Researcher: A lysine held between two acidic antibody side chains marks this site on a putative bacterial pterin-4-alpha-carbinolamine dehydratase.

The target sequence: MRRRILLSGLAVTGLMGATANGANANNGKLNPQQLAQIVPQGWQVIAGKKLSREFKFKDFVQAFGFMTKVGIAAEKLEHHPEWLNIYNSVSIDLTTHDAGGITSLDIELATKINALL

The starting Fv, heavy chain (HC) and light chain (LC): VH: EVQLQESGAELVRPGTSVKMSCKAAGYTFTDYWIGWVKQRPGHGLEWIGDIFPGNGDTNYNEKFKGKATLTADTSSSTAYMQLSSLTSEDSALYYCAREAWYSPATFAYWGQGTLVTVSA VL: DIVMTQSPASLSASVGETVTITCRASENIDKYLTWYQQKQGKSPQLLVYNANNLAEGVPSRFSGSGSGTQFSLKINSLQPEDFGSYYCQHNIELPVTFGTGTKLEIK

The two are predicted to dock like this:
């Protein structure tokens, strides 16, 4: 279990994640005031729970190349997008499932994705 | 199979409170938002608020702040809604509903509804 | 709050007909529009999310379209089980709000 190894070696690492979530009121979730100040350009906050952005490229090769770069950035953060590619279009949603919303990891990944354009 | 089982109908007097339950099964209770929706004839559907059982975070429709209180008990996989200071306007069918994983505040699974009747 | 207005409020149609229900948002909601079906005496059921994606198990005779402030739900070749009420809902921000509803009755 990747999470149990890292930092919370003292935290009980149940498969349900109950200990990590149950011990933290927001689990790093950003409130609407924080989000309004830091959402990167081009990203939209949906229902206070996800960041979303669509990207359009000249062709599939450019879309796929962009996704490969995003994949590298996401893997370095150990934080991964929900996404869909259709030909030259890439739709990316960012959220932290265990927190029930948007955390600083989502903001950081969105910022890195913007830098890849 | 995801199931949400709500508590039974309530007949209550004005000025009192009622607490209804929504027992979840078939999924990891702490991983999904549960929303609450009010339905009255002639008023359609109204979103009351939601709760994330994993950390207890809540959102309330401003219209229902002070009226509704949302809680969750992770040990029993049960979400609760308490309505306070009941009036005839609170007579309605109340649903709990679980959010879809693919779209926030989009409700893929619904309980059967709890009918609340406020009568003098 | 974003106001969601549906049209028509009710309509009558026969089995086999094609009908279209519309939903208008008071502000731009992009694609963040959901459709629910509620049969008499039952809970709502998710039909369409993000304007045009069918939920699992929904027959292909249902289709959603639109973006911005104007949306449509089309039902081709109505079946007896399609009669009931239909609600749109936006989820672009909180509070989420529902449309006024459209009751589809058998002619």
């Amino acid at each position: 279990m990747r999470r149990r190894i890292l930092l919370s070696g003292l935290a009980v690492t149940g498969l349900m994640g109950a200990t990590a979530n149950g011990a933290n009121a927001n689990n790093g979730k950003l409130n609407p005031q924080q989000l309004a100040q830091i959402v990167p350009q081009g990203w939209q906050v949906i229902a206070g729970k996800k960041l979303s952005r669509e990207f359009k490229f000249k062709d599939f090769v450019q879309a796929f190349g962009f996704m490969t770069k995003v994949g590298i950035a996401a893997e370095k953060l150990e934080h991964h997008p929900e996404w869909l590619n259709i030909y030259n279009s890439v739709s990316i949603d960012l959220t932290t499932h265990d927190a029930g919303g948007i955390t600083s990891l989502d903001i950081e990944l969105a910022t890195k994705i913007n830098a890849l354009l | 199979e995801v199931q949400l089982q709500e508590s039974g109908a309530e007949l209550v007097r004005p000025g009192t409170s009622v607490k209804m339950s929504c027992k979840a099964a078939g999924y990891t209770f702490t991983d999904y938002w549960i929303g609450w929706v009010k339905q009255r004839p002639g008023h359609g559907l109204e979103w009351i608020g939601d709760i994330f059982p994993g950390n207890g975070d809540t959102n309330y429709n401003e219209k229902f702040k002070g009226k509704a209180t949302l809680t969750a008990d992770t040990s029993s996989s049960t979400a609760y809604m308490q309505l306070s200071s009941l009036t005839s306007e609170d007579s309605a069918l109340y649903y709990c509903a679980r959010e879809a994983w693919y779209s926030p505040a989009t409700f893929a699974y619904w309980g059967q509804g709890t009918l609340v009747t406020v009568s003098a | 709050d974003i106001v969601m207005t549906q049209s028509p409020a009710s309509l009558s149609a026969s089995v086999g007909e094609t009908v279209t229900i519309t939903c208008r948002a008071s502000e731009n909601i992009d694609k963040y529009l959901t459709w629910y079906q509620q049969k008499q005496g039952k809970s709502p059921q998710l039909l369409v999310y993000n304007a045009n994606n069918l939920a699992e198990g929904v027959p292909s005779r249902f289709s959603g379209s639109g973006s911005g402030t104007q949306f449509s739900l089309k039902i081709n070749s109505l079946q007896p089980e399609d009669f009931g009420s239909y609600y749109c809902q936006h989820n672009i921000e909180l509070p989420v709000t529902f449309g006024t509803g459209t009751k589809l009755e058998i002619k």

Modeller: That is target K49, paired with HC D50 and HC E99; numbering runs sequentially along each chain. All structures and binding effects here are computed, not measured, and may be mistaken.

Researcher: LC I92 shares a backbone hydrogen bond with target A47. Is LC I92→G likely to gain or lose affinity?

Modeller: Likely to lose a lot, with no reliable pose. Glycine could still make that bond, but may leave the loop too flexible.

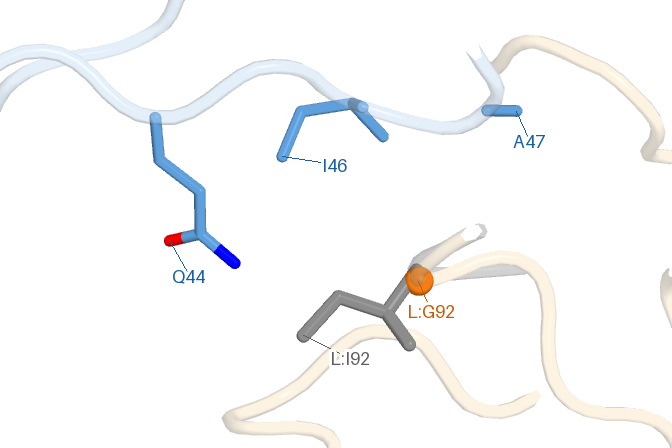
LC I92→G near target Q44, I46 and A47, with the old side chain gray, the new orange and the target blue. These views use one predicted model apiece and draw its polar contacts as dashes; a bond that most other predictions lack is treated as absent in the text.

Researcher: HC A105 grazes target A47 and K49. Would I regret ordering HC A105→W?

Modeller: Probably; predicted binding gets much worse. No dependable pose emerges, and tryptophan may simply be too big here.

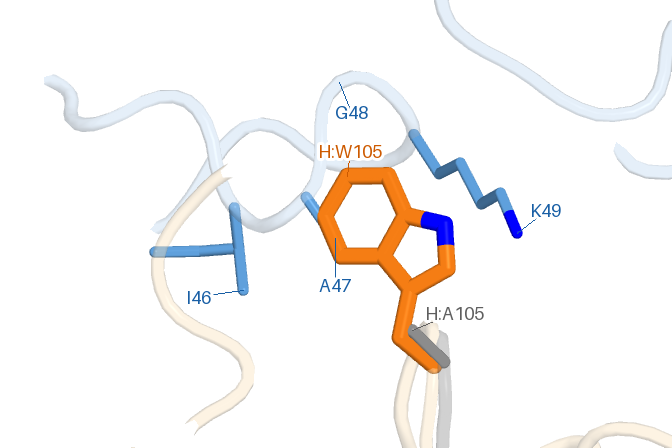
HC A105→W, overlaid on the baseline pose, near target A47 and K49.

Researcher: LC Y32 rests on target I46 and hydrogen-bonds to target S52. True or false: LC Y32→T weakens binding.

Modeller: True, as modelled, and the pose is uncertain. Threonine is probably too short to reach both partners.

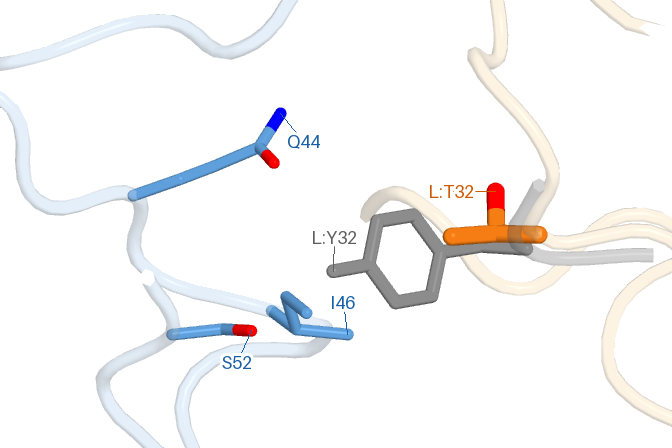
LC Y32→T near target I46 and S52.

Researcher: HC D50 salt-bridges to target K49, and LC L94 lies against target A47. Would HC D50→E with LC L94→A be a step backward?

Modeller: Yes, a large predicted one, without a convincing pose. A longer acid may misalign the bridge and alanine may lose packing; either could be responsible.

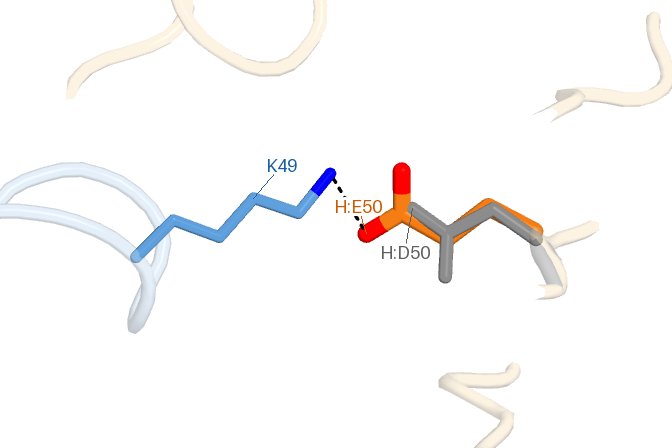
HC D50→E beside target K49.

Researcher: HC P104 nestles against target I46, A47, K49 and K50. Is HC P104→M expected to enhance or reduce affinity?

Modeller: Expected to reduce it. The pose is unsettled, perhaps because this spot cannot accommodate a long side chain.

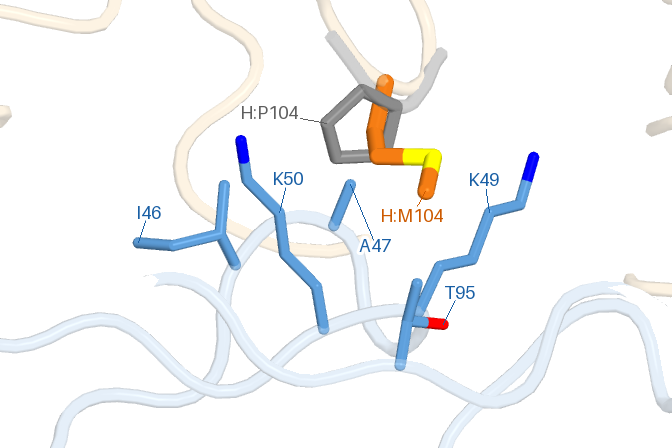
HC P104→M among target I46, A47, K49 and K50.

Researcher: Is HC D50→F, replacing that partner of target K49, likely to gain or lose affinity?

Modeller: Likely to lose heavily, with no trustworthy pose. Phenylalanine presumably crowds the lysine while offering no countercharge.

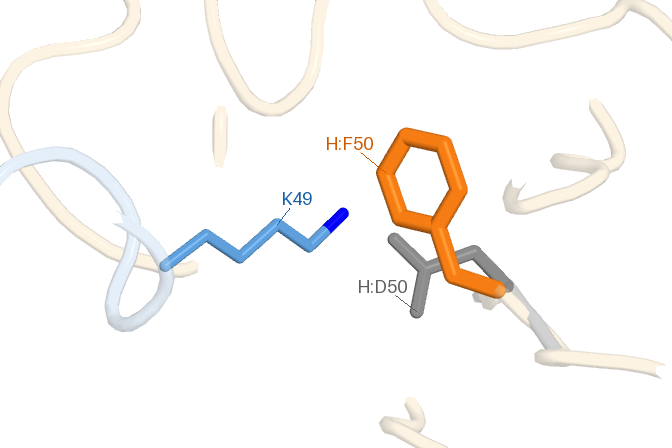
HC D50→F, overlaid on the baseline pose, beside target K49.

Researcher: HC D57 salt-bridges to target K29. Would I regret ordering HC D57→E?

Modeller: Probably; computed binding falls sharply and no firm pose remains. The charge is unchanged, so the extra length may be the trouble.

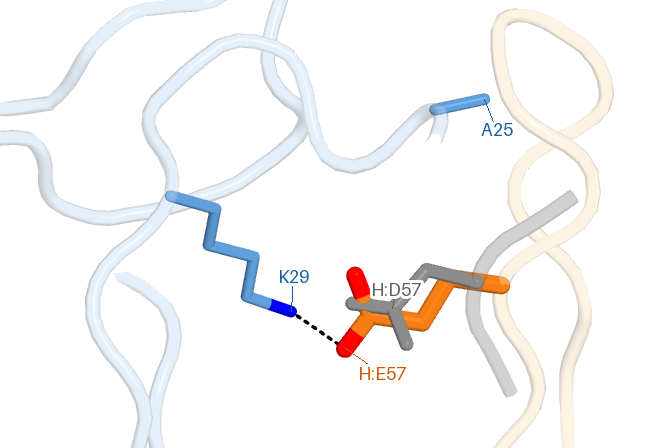
HC D57→E near target A25 and K29.

Researcher: True or false: HC P104→R, in the spot against target I46, A47, K49 and K50, weakens binding.

Modeller: True, it is predicted to be far weaker, with no clear placement. A long, positive side chain probably suits two neighboring lysines poorly.

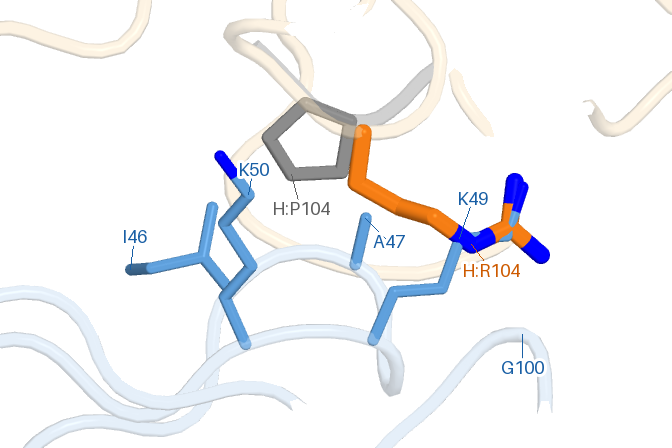
HC P104→R, overlaid on the baseline pose, near target K49 and K50.

Researcher: Would HC D57→A, removing the bridge to target K29, be a step backward?

Modeller: No, a predicted step forward, and it becomes the baseline. Alanine only brushes target K29. Perhaps the bridge never repaid the cost of stripping water from the acid, and a small neutral residue fits more easily.

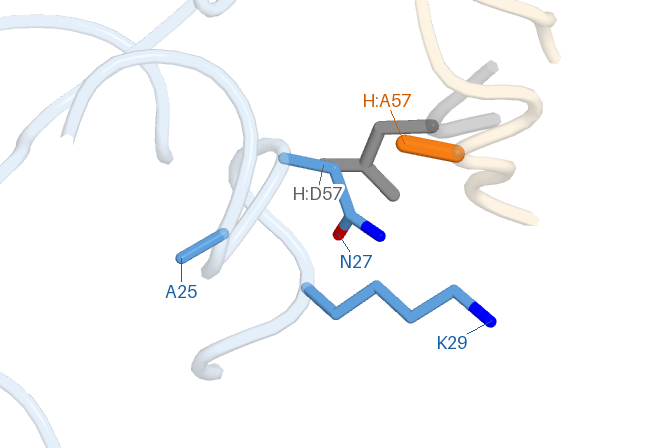
HC D57→A near target A25, N27 and K29.

Researcher: In this baseline, HC P104 contacts target A47, K49 and K50. Is HC P104→V expected to enhance or reduce affinity?

Modeller: Expected to do neither, so proline stays. Valine keeps both lysine contacts and trades target A47 for I46. Compact and nonpolar seems to be what fits.

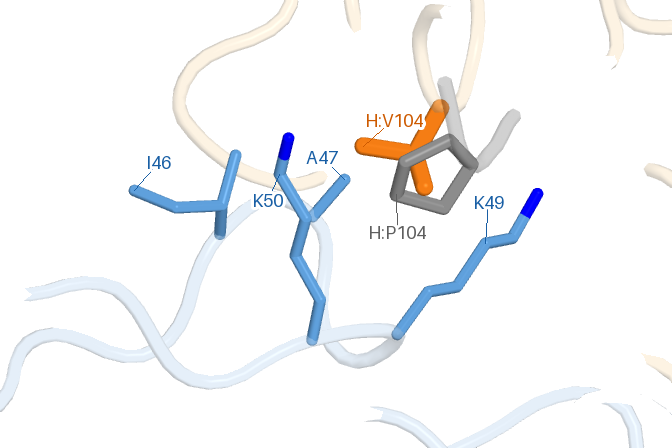
HC P104→V among target I46, A47, K49 and K50.

Researcher: HC D50 pairs with target K49, while LC N91 skims target I46 and A47. Is HC D50→N with LC N91→D likely to gain or lose affinity?

Modeller: Likely to lose greatly, leaving no credible pose. Neutralizing the lysine's partner is a plausible cause, though the new LC charge could also contribute.

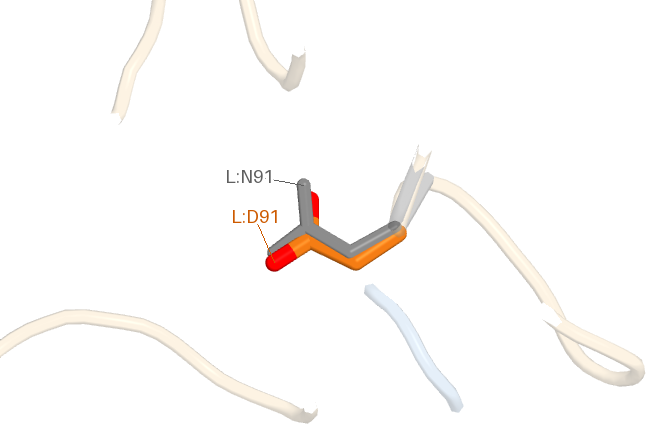
LC N91→D, overlaid on the baseline pose, with no target residue close enough to draw.

Researcher: HC F52 covers target D98, A99 and G100. Would I regret ordering HC F52→I?

Modeller: Probably; modelled binding is much worse. Isoleucine keeps only target G100. LC N91 gains a backbone hydrogen bond to target A47, while LC Y32 loses its bond to target S52. The flat ring seems necessary to span this helix end.

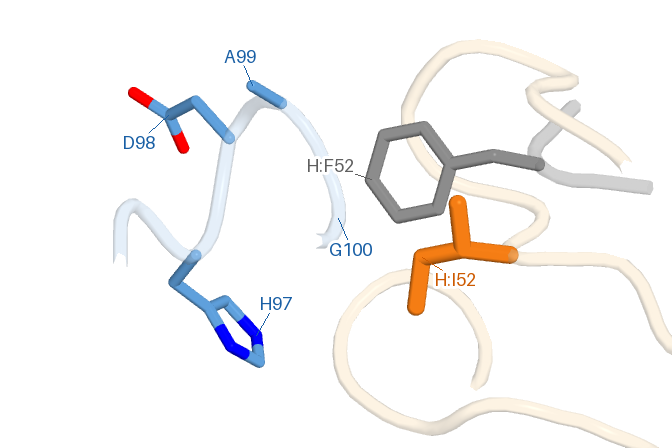
HC F52→I near target D98, A99 and G100.

Researcher: HC Y102 lightly touches target K50, and LC Y32 engages target I46 and S52. True or false: HC Y102→E with LC Y32→F weakens binding.

Modeller: True, by prediction. HC E102 makes a backbone hydrogen bond to target K50, and HC P104 picks up target I46. LC F32 still meets target I46 but cannot hydrogen-bond to target S52. The missing hydroxyl may matter, but neither swap is isolated.

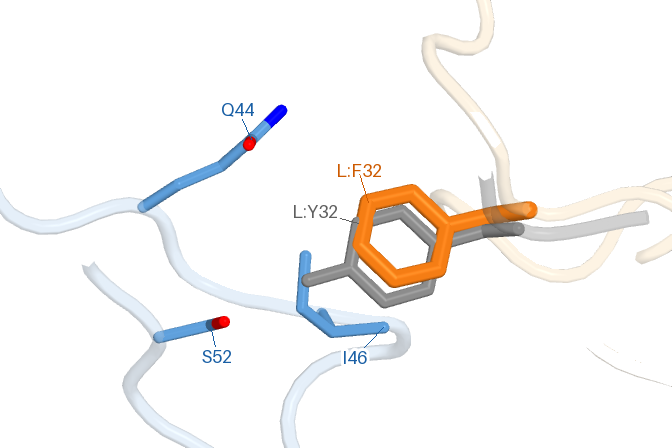
LC Y32→F near target I46 and S52.

Researcher: HC D50 bridges to target K49, and HC A57 grazes target K29. Would HC D50→L with HC A57→V be a step backward?

Modeller: Yes, computed binding worsens drastically and the pose is unresolved. Leucine cannot balance the lysine's charge and valine adds bulk; their shares are unknown.

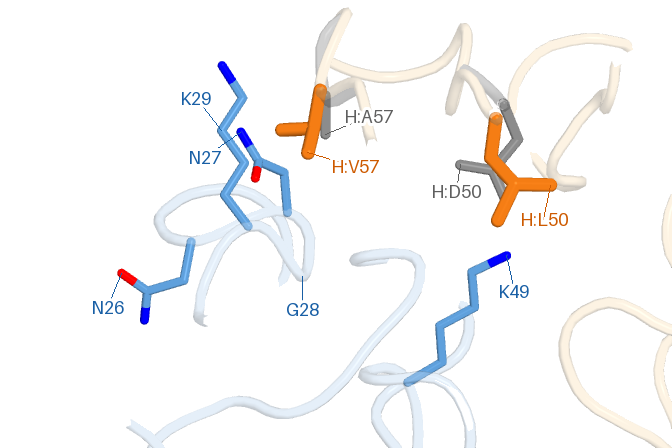
HC D50→L and HC A57→V, overlaid on the baseline pose, near target K49 and K29.

Researcher: HC A100 has no consistent target contact, and LC D30 just reaches target Q44. Is HC A100→D with LC D30→N expected to enhance or reduce affinity?

Modeller: Expected to enhance it, and both join the baseline. Their own contacts are unchanged, but HC W101 gains a hydrogen bond to target H97, and HC Y102 settles against target E82. The benefit may be indirect, through the HC loop's position, and neither swap can take sole credit.

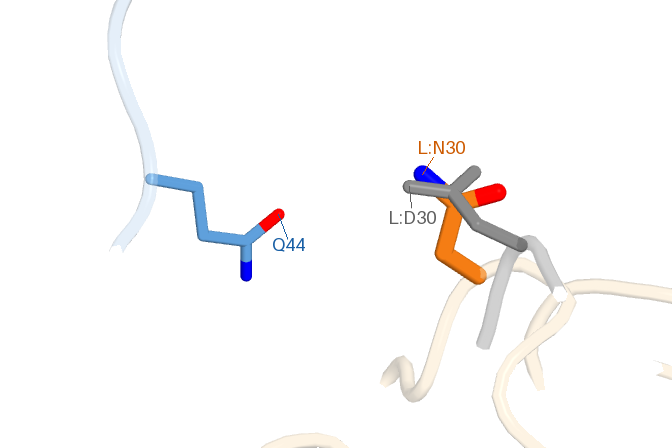
LC D30→N near target Q44.

Researcher: HC W101 hydrogen-bonds to target E82 and H97 and leans on target T95, H97 and G100. Is HC W101→Y likely to gain or lose affinity?

Modeller: Likely to gain, so it carries forward. Tyrosine keeps only the packing on target H97, so the contacts don't explain the gain. The smaller ring may fit with less strain.

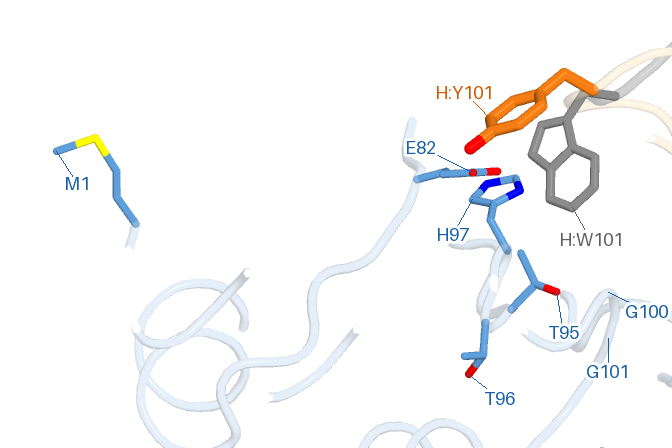
HC W101→Y near target E82, T95, H97 and G100.

Researcher: LC N91 makes only glancing contact with target I46 and A47. Would I regret ordering LC N91→M?

Modeller: Probably; predicted binding gets worse, so asparagine stays. Methionine adds a backbone hydrogen bond to target A47, which leaves the loss unexplained.

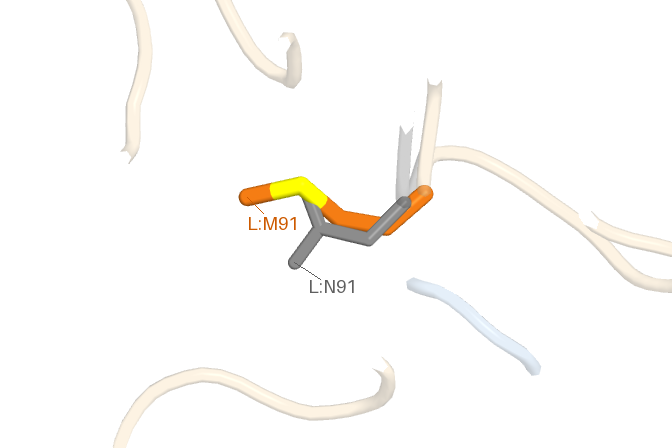
LC N91→M, with no target residue close enough to draw.

Researcher: Which variant is best overall?

Modeller: The one combining HC D57→A, HC A100→D, HC W101→Y and LC D30→N. It is predicted to bind far better than the start, with a confidently modelled interface.

Its sequence: VH: EVQLQESGAELVRPGTSVKMSCKAAGYTFTDYWIGWVKQRPGHGLEWIGDIFPGNGATNYNEKFKGKATLTADTSSSTAYMQLSSLTSEDSALYYCAREDYYSPATFAYWGQGTLVTVSA VL: DIVMTQSPASLSASVGETVTITCRASENINKYLTWYQQKQGKSPQLLVYNANNLAEGVPSRFSGSGSGTQFSLKINSLQPEDFGSYYCQHNIELPVTFGTGTKLEIK

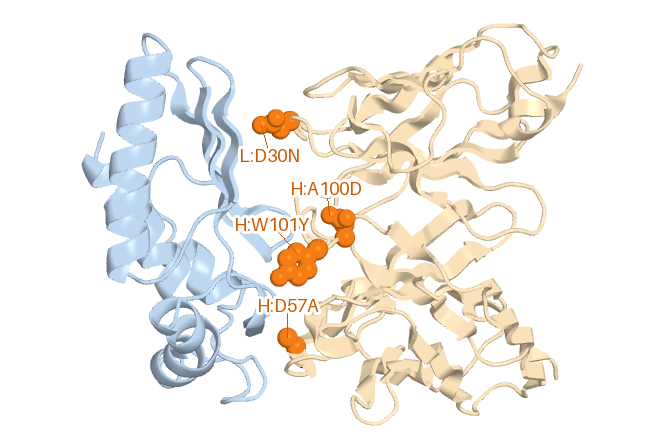
The final complex, target pale blue and binder pale orange, with changed side chains as orange spheres.

Researcher: What does this target want from a binder?

Modeller: The predictions favor keeping HC D50 and HC E99 as acidic partners for target K49, with HC W33 packed alongside. They favor aromatic rings at HC 52, over target D98 to G100, and at HC 101, where tyrosine beats tryptophan against target H97. LC Y32 supplies both a ring for target I46 and a hydroxyl for target S52, while LC I92 and LC L94 hold target A47. HC 104 suits compact proline or valine, and HC 57 alanine. HC D100 and LC N30 are supported only as a pair.

They argue against bulk at HC 105, long side chains at HC 104, an acid at HC 57, glycine at LC 92 and methionine at LC 91. Every variant that replaces HC D50 fares much worse, though only phenylalanine appears as a lone swap.